The target is a peptidoglycan binding-like domain-containing protein from Flavonifractor.

Target sequence: MYDWTPIPPGGRSAALQPAQAMFLELSQVLNGPQPGPVDGRHSGTSIQNVLWLQRMLGQAQTGVLDGPLFFRLAHLHRLCRRCGGT

Starting nanobody, numbered sequentially along the chain: QVQLVESGGGSVQAGGSLRLSCAASGQTSSVELFGWFRQAPGKEREGVAALMVEFGVAYYADSVKGRFTVSLDNAKNTVYLQMNSLKPEDTALYYCAATDDIPPDPPTASSFDYWGQGTQVTVSA

Backbone model:
């Protein structure tokens, strides 16, 4: 179980892996998110996907993944999962 | 419909540990989010922890970070709250909650549809 500590650009955390997995799945059904590794490293595509989400939500584009942003990502991912793509 | 039954409450001295259990039954496959809440006498019910089922991701109140751990045993449909380094201010009635949705903001009590009856935790100085 993870305490949710904000993950800045360049950070590393196992807690990032669920978010990276969600972005990977979203990249298959949405324009914007890009497929990337699920490795807990907040670099490259991981940062770009967080910036995309922040831009979509009208938030400051810090590239920081925090708890509130994670819930917004999980909410979006659930909506897309419920809509179901094969 | 989901039914939740808490257990594992009791009395413990400050610095001690307890593990609460929440047995879920019914349409448990639809649950997306579990939560633990607590209410002390004369206070409002407050969120303690939340667990997203699909990813096993936990979120904690600042007052319990590093001391409490939420977990799920999918085979038993049981959510646990491991409470370590207990303090007298952790004394409360602890509730398990569940819902089939993931809200766009950190969850509050209103985010949850199903509730247990609670289990008392008392921490003496």
């Amino acid at each position: 179980m993870y305490d949710w500590t904000p993950i800045p650009p360049g950070g590393r955390s196992a807690a990032l892996q669920p978010a990276q997995a969600m972005f990977l799945e979203l990249s298959q059904v949405l324009n914007g998110p890009q497929p990337g590794p699920v490795d807990g490293r907040h670099s490259g595509t991981s940062i770009q996907n967080v910036l995309w989400l922040q831009r979509m939500l009208g938030q400051a584009q810090t590239g920081v993944l925090d708890g509130p942003l994670f819930f917004r990502l999980a909410h979006l991912h659930r909506l897309c999962r419920r809509c179901g793509g094969t | 419909q989901v039914q939740l039954v808490e257990s594992g409450g009791g009395s413990v001295q400050a610095g001690g540990s307890l593990r609460l259990s929440c047995a879920a039954s019914g349409q448990t496959s639809s649950v997306e989010l579990f939560g633990w809440f607590r209410q002390a006498p004369g206070k409002e019910r407050e969120g303690v922890a939340a667990l997203m089922v699909e990813f096993g991701v936990a979120y904690y109140a600042d007052s319990v970070k590093g001391r409490f751990t939420v977990s799920l045993d999918n085979a038993k449909n049981t959510v646990y709250l491991q409470m370590n380094s207990l303090k007298p201010e952790d004394t409360a009635l602890y509730y398990c909650a569940a819902t089939d949705d993931i809200p766009p903001d950190p969850p509050t009590a209103s985010s949850f549809d199903y509730w247990g009856q609670g289990t008392q935790v008392t921490v003496s100085a």

None of these binders was made or tested, so every structure and binding effect is a computed prediction.

In CDR2 of the binder, Glu54 forms a salt bridge with target Arg81 but lies near the like-charged target Glu25. Does mutating Glu54 to His reduce affinity? No, predicted affinity seems steady, so the starting design remains the parent, the best design so far. Histidine packs against Arg81, and binder Tyr59 and Tyr60 gain contacts. Losing an attraction and a repulsion together may roughly cancel out.

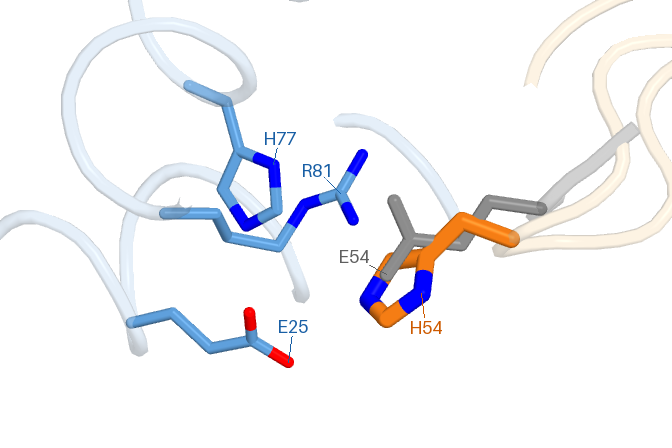
Glu54 to His near target Glu25, His77 and Arg81, with the old side chain gray, the new one orange and target residues blue. Each close-up shows one of several predicted models, with close polar atoms joined by dashes; the text counts only contacts that most of the models share.

Asp105 in CDR3 only grazes target Phe71 and Arg72. Is binding impaired by Asp105 to His? Not at all; it is predicted to improve, and this mutant becomes the parent. Histidine merely brushes Phe71, and binder Val57 loses target Trp4, so the contacts do not explain the gain.

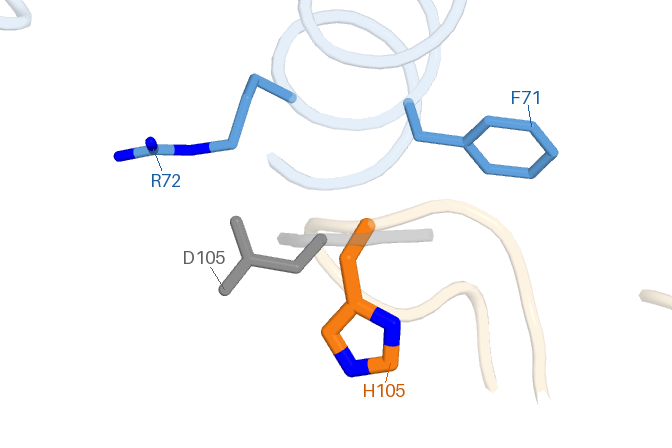
Asp105 to His, with target Phe71 and Arg72.

Met52 in CDR2 rests on target Phe70, Phe71 and Ala74. Would a Met52 to Tyr mutant bind better or worse than the parent? Worse, by prediction. Tyrosine keeps Phe71 and Ala74 but loses Phe70, while binder Pro106 leaves target Pro68. A rigid ring probably fits this hydrophobic patch less well than flexible methionine.

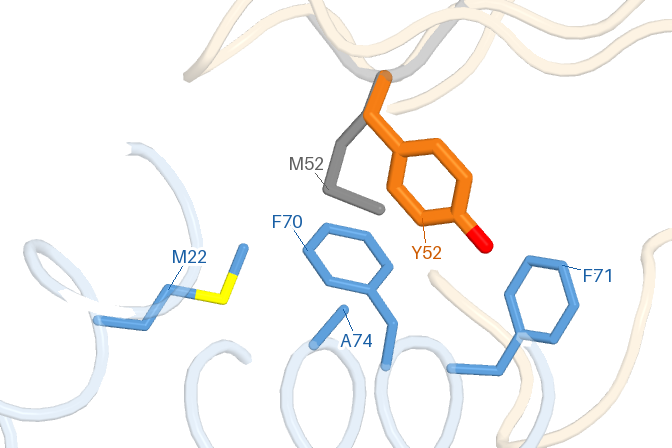
Met52 to Tyr, with target Met22, Phe70, Phe71 and Ala74.

Pro107 in CDR3 lies against target Tyr2 and Phe71. Could you tell me whether Pro107 to Asp is likely to hurt the interaction? Yes, it is expected to. Aspartate finds no stable contact, the binder shifts, and binder Glu32 loses its salt bridge to target Arg81. A charge is a poor match for aromatic neighbors, and the loop may also need proline's rigidity.

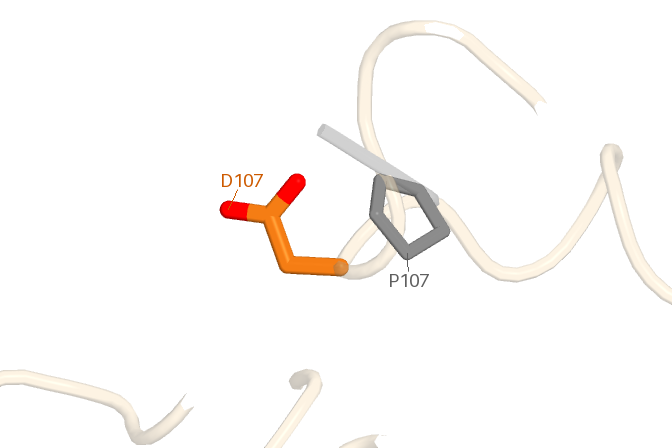
Pro107 to Asp, with the old binder laid onto the new pose and no target residue close enough to draw.

Tyr59 in CDR2 touches target Tyr2, Trp4 and Phe71. Does Tyr59 to Ile reduce affinity? No, predicted affinity rises, and the mutation is carried forward. Isoleucine keeps Tyr2 and Phe71 but gives up Trp4. A compact hydrophobic group may settle more easily among these rings, since the gain does not come from added contacts.

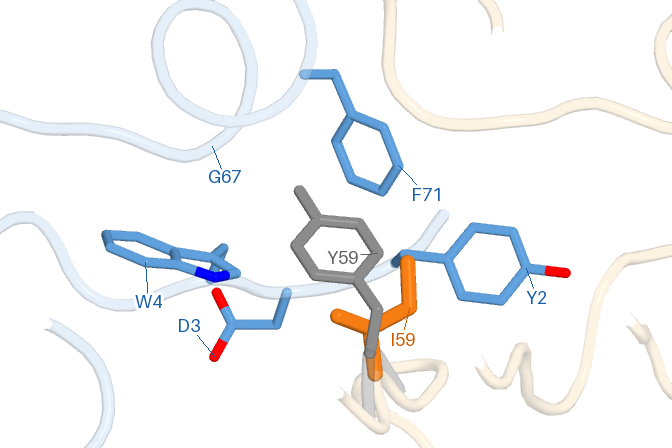
Tyr59 to Ile, with target Tyr2, Asp3, Trp4, Gly67 and Phe71.

In CDR3, Asp101 skims target Arg78, and Pro107 sits on target Phe71. Is binding impaired by combining Asp101 to Tyr with Pro107 to Val? Yes, severely, according to the prediction. No reliable bound arrangement emerges. Removing an acid near arginine and removing a proline could each be costly, and this mutant cannot separate them.

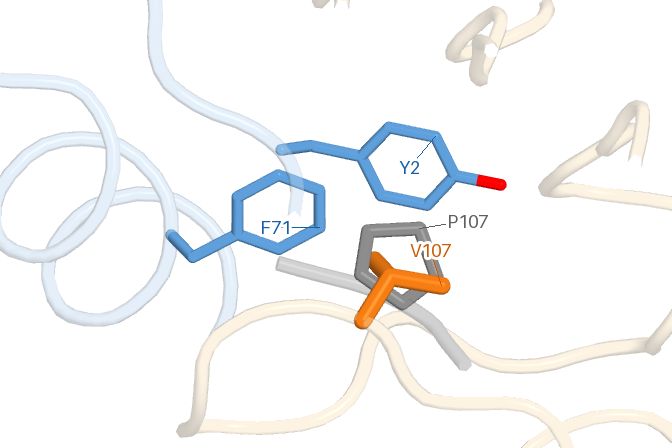
Pro107 to Val, with target Tyr2 and Phe71.

Met52 of the current parent packs against target Phe70. Would Met52 to Leu bind better or worse? It is predicted to bind worse. Leucine keeps Phe70 and adds Phe71, so the contacts alone do not account for the loss. As tyrosine also fell short, the site may prefer a slender, unbranched chain.

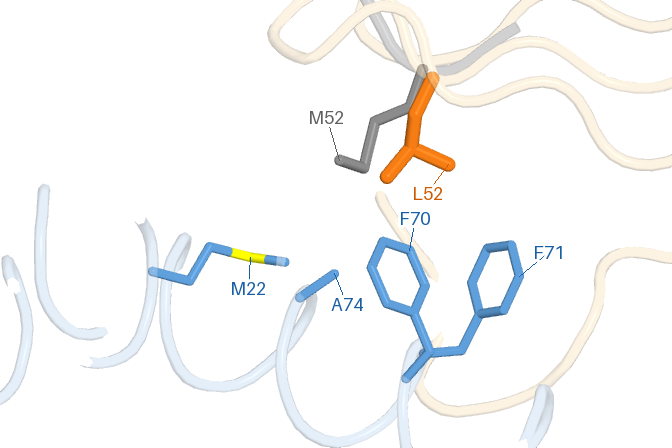
Met52 to Leu, with target Met22, Phe70, Phe71 and Ala74.

Glu32 in CDR1 both packs against target Arg78 and forms a salt bridge with it. Is Glu32 to Tyr likely to hurt the interaction? Yes, the modelled interaction weakens. Tyrosine preserves the packing but cannot pair with the charge. A new salt bridge from binder Asp101 to target Arg82 apparently does not compensate.

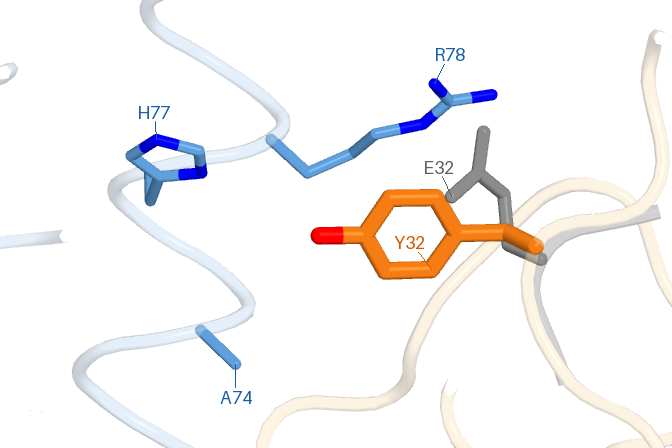
Glu32 to Tyr, with target Ala74, His77 and Arg78.

With Glu32 still paired to target Arg78 in the parent, does Glu32 to Leu reduce affinity? Yes, computed affinity decreases. Leucine also lies against Arg78 without a salt bridge, and binder Lys65 loses its pairing with target Asp3. Two neutral replacements with the same result suggest that the negative charge matters.

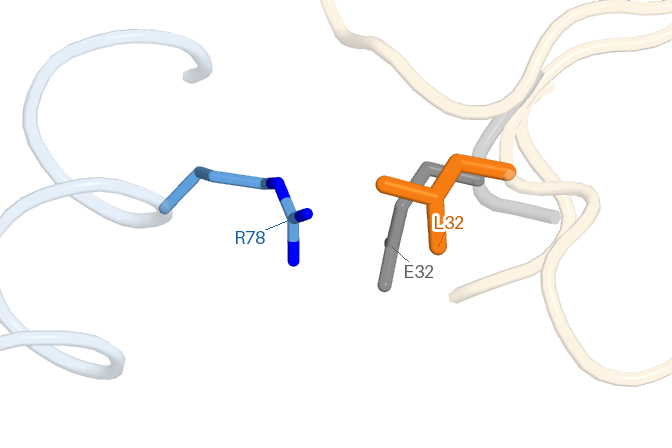
Glu32 to Leu, with target Arg78.

Pro107 of the binder still rests on target Phe71. Is binding impaired by Pro107 to Ile? Yes, predicted binding is far worse, and the binder can no longer be placed with confidence. Hydrophobic character is evidently not enough. Proline's ring restricts the backbone and probably holds CDR3 in a shape that suits the target.

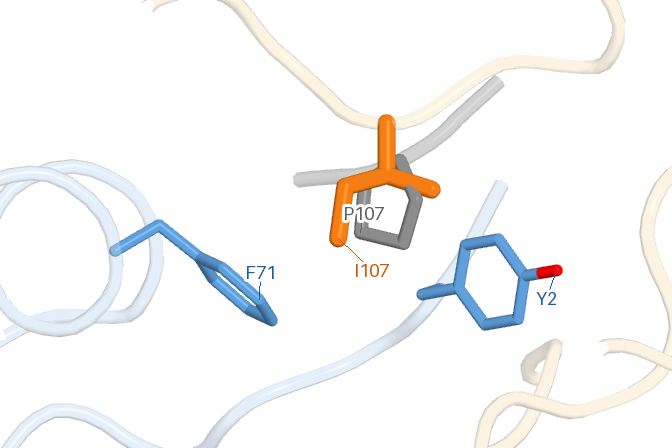
Pro107 to Ile beside target Tyr2 and Phe71, with the mutant laid onto the parent's pose.

Pro104, also in CDR3, leans on target His75. Would Pro104 to Leu bind better or worse than the parent? Worse, the prediction says. Leucine retains His75 and reaches target Arg72, while binder Pro103 picks up target Phe71. The added packing may be outweighed by a looser loop.

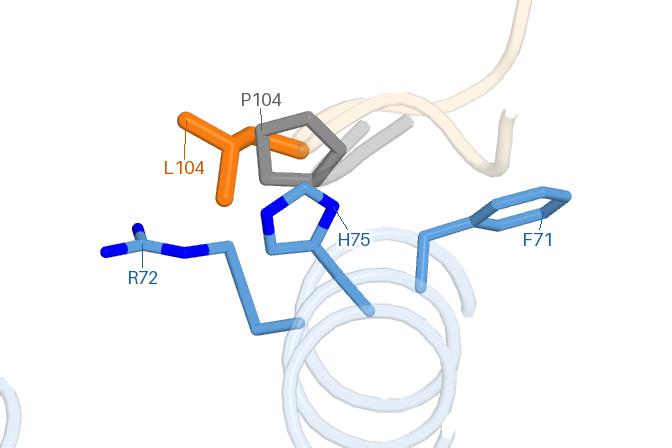
Pro104 to Leu, with target Phe71, Arg72 and His75.

Starting again from Pro104 against target His75, would you expect Pro104 to Tyr to hurt the interaction? Yes, it is predicted to hurt greatly. Tyrosine touches His75 and extends to the target's Leu57, while binder Lys65 stops packing on target Asp3. Proline's shape again seems more valuable than reach, and the bulky ring may add strain.

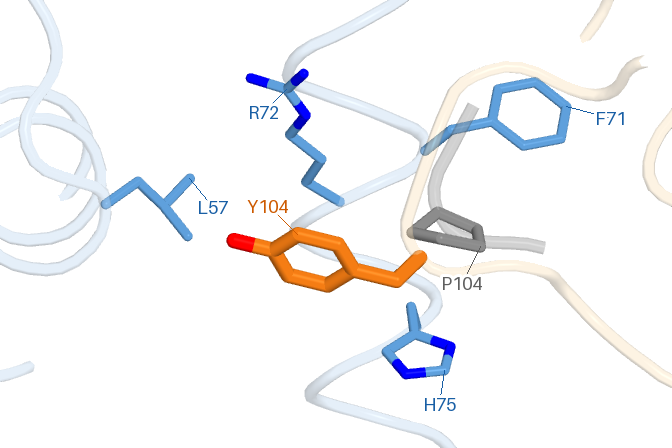
Pro104 to Tyr, with target Leu57, Phe71, Arg72 and His75.

Binder Glu54 sits between target Glu25 and Arg81, and Pro106 in CDR3 touches target Pro68 and Phe71. Does Glu54 to His together with Pro106 to Tyr reduce affinity? No, predicted affinity increases, and both mutations enter the parent. His54 packs on Arg81. Tyr106 keeps the proline's partners and adds target Tyr2, Trp4 and Gly67, linking the N-terminal loop to the helix. Since His54 alone made little difference in the starting design, this broad aromatic contact is the likelier source of the gain.

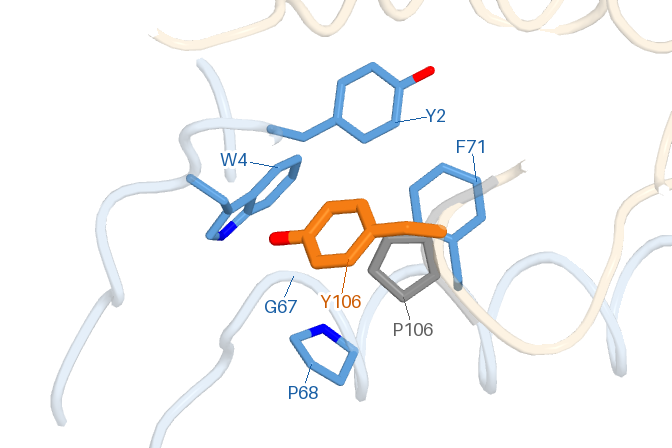
Pro106 to Tyr, with target Tyr2, Trp4, Gly67, Pro68 and Phe71.

Phe55 in CDR2 spans target Pro18, Ala21, Met22 and His77. Is binding impaired by Phe55 to Val? Yes, it is computed to weaken. Of those partners, valine keeps only Met22. It is probably too short to cover this largely nonpolar surface.

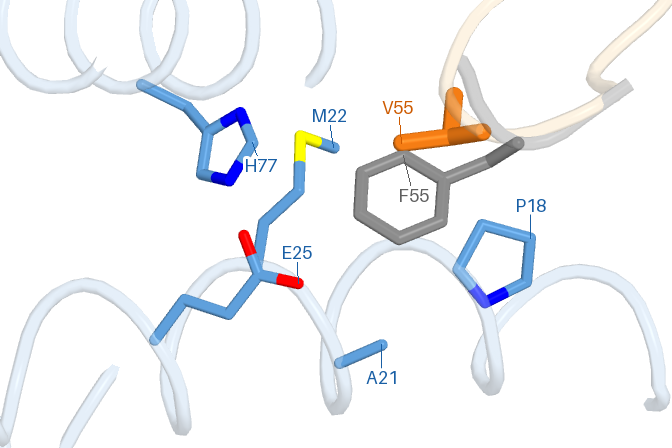
Phe55 to Val, with target Pro18, Ala21, Met22, Glu25 and His77.

Binder Met52 touches target Phe70, while binder Ile59 and Tyr106 share target Tyr2, Trp4 and Phe71. Would a mutant with Met52 to Leu, Ile59 to Val and Tyr106 to Leu bind better or worse? Its predicted binding is worse. Leu52 adds Phe71, Val59 keeps its partners, and Leu106 loses Trp4. Leu52 was already unfavorable alone, so the cost of the other two is uncertain.

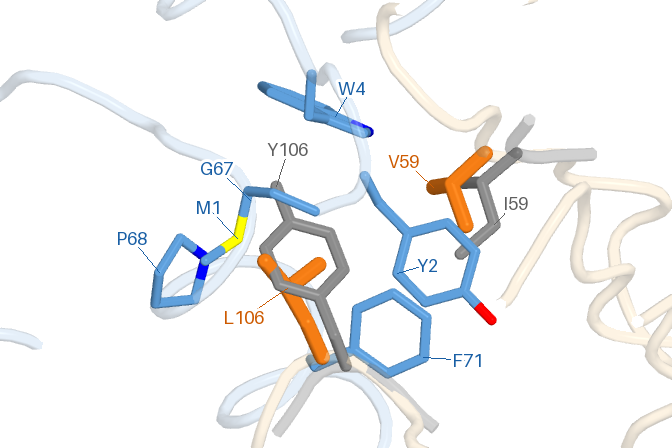
Tyr106 to Leu and Ile59 to Val, with target Met1, Tyr2, Trp4, Gly67, Pro68 and Phe71.

Gly56 in CDR2 and Ser111 in CDR3 make no lasting target contact, while Asp100 in CDR3 has a backbone hydrogen bond with target Arg78. Are Gly56 to Asp, Asp100 to Asn and Ser111 to Asp together likely to hurt the interaction? No, they are predicted to help, and all three join the parent. Asn100 keeps the hydrogen bond, and neither new aspartate settles on the target. Binder Asp101, however, gains salt bridges to target Arg78 and Arg82. Removing the neighboring charge may free it to do so, or the added acids may suit this basic region, but no single mutation can take the credit.

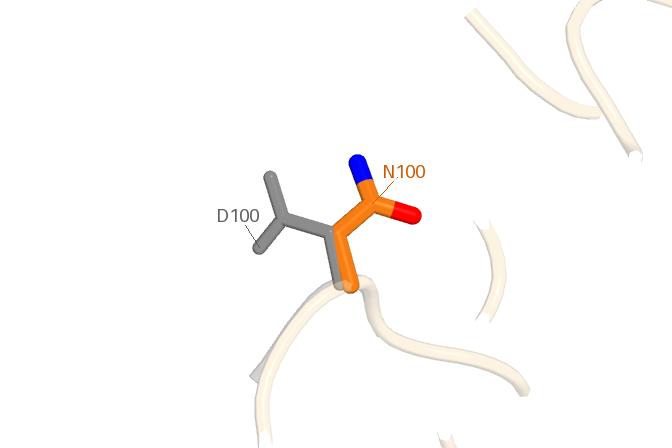
Asp100 to Asn, with no target residue close enough to draw.

Binder Ile59 touches target Tyr2 and Phe71, as does Pro107. Ile102 in CDR3 packs on target Ala74, His75 and Arg78, with a backbone hydrogen bond to His75. Does combining Ile59 to Val, Ile102 to Trp and Pro107 to Phe reduce affinity? Yes, predicted affinity falls sharply, with no dependable pose. Tryptophan may crowd the helix, but losing Pro107 could suffice, given the earlier mutants there.

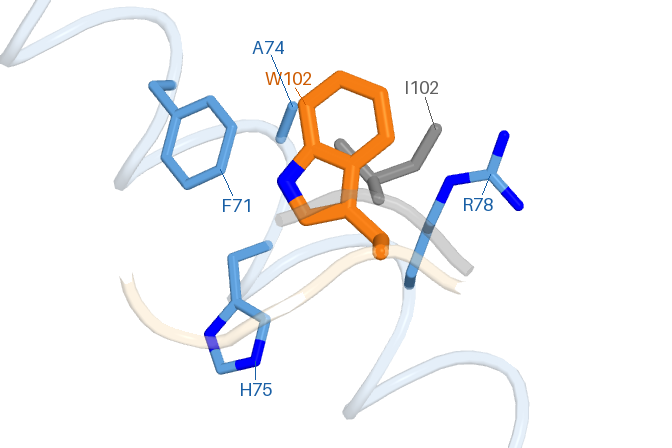
Ile102 to Trp, with target Phe71, Ala74, His75 and Arg78.

Binder Pro104 rests on target His75, and Tyr106 covers the patch from target Tyr2 to Phe71. Is binding impaired by Pro104 to Glu with Tyr106 to Phe? Yes, the predicted loss is large. Yet Glu104 keeps His75 and forms a salt bridge with target Arg72, and Phe106 retains all of tyrosine's partners. Earlier results make the missing proline the main suspect, although the lost hydroxyl may contribute.

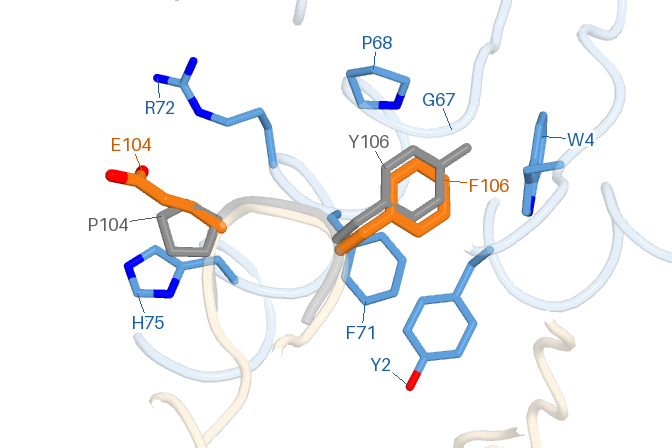
Tyr106 to Phe and Pro104 to Glu, with target Tyr2, Trp4, Gly67, Pro68, Phe71, Arg72 and His75.

Binder Phe55 now covers target Ala21, Met22, Glu25 and His77. In CDR3, Asn100 has its backbone bond with target Arg78, and Pro103 lightly touches target Phe71 and His75. Would Phe55 to Tyr, Asn100 to Asp and Pro103 to Met together bind better or worse? Far worse, by prediction. Tyr55 gains a hydrogen bond to His77 and packs on target Ala74, but leaves Ala21 and Glu25. The other two keep their contacts, while binder Asp101 loses target Arg82 and Ile102 stops packing on His75. CDR3 may be disturbed, though the blame cannot be divided.

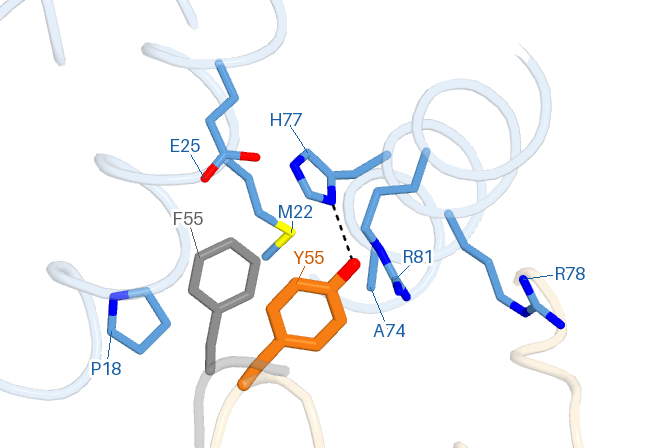
Phe55 to Tyr, with target Pro18, Met22, Glu25, Ala74, His77, Arg78 and Arg81.

The best design overall carries Glu54 to His, Gly56 to Asp, Tyr59 to Ile, Asp100 to Asn, Asp105 to His, Pro106 to Tyr and Ser111 to Asp. It is predicted to bind far better than the start, with a confidently modelled interface.

Final sequence: QVQLVESGGGSVQAGGSLRLSCAASGQTSSVELFGWFRQAPGKEREGVAALMVHFDVAIYADSVKGRFTVSLDNAKNTVYLQMNSLKPEDTALYYCAATNDIPPHYPTASDFDYWGQGTQVTVSA

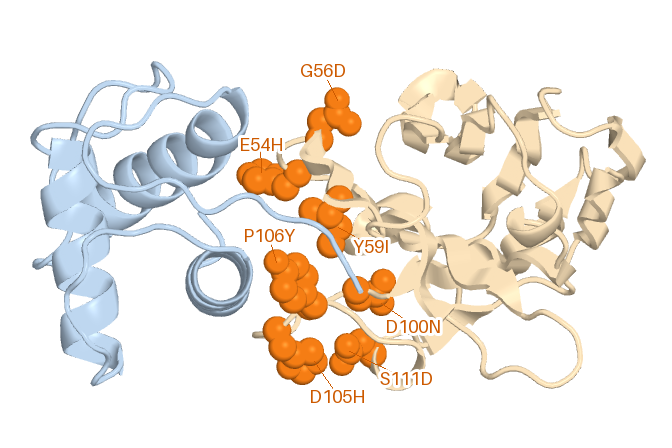
The final complex, with the target pale blue, the binder pale orange and side chains that differ from the start as orange spheres.

Against this target, the predictions favor hydrophobic packing on one side and acidic partners on the other. The patch around target Tyr2, Trp4, Pro68, Phe70 and Phe71 suits a binder with tyrosine at 106, compact isoleucine at 59 and flexible methionine at 52. Binder Phe55 supplies a broad ring for target Met22 and His77, and Ile102 lies along target Ala74, His75 and Arg78. The target's Arg78, Arg81 and Arg82 are met by acids at binder positions 32 and 101.

The predictions argue against neutralizing binder Glu32, shrinking Phe55, or putting leucine or tyrosine at 52. Above all, they favor keeping binder Pro104 and Pro107, which probably shape CDR3: every mutant lacking either is predicted to bind worse, even when it gains contacts.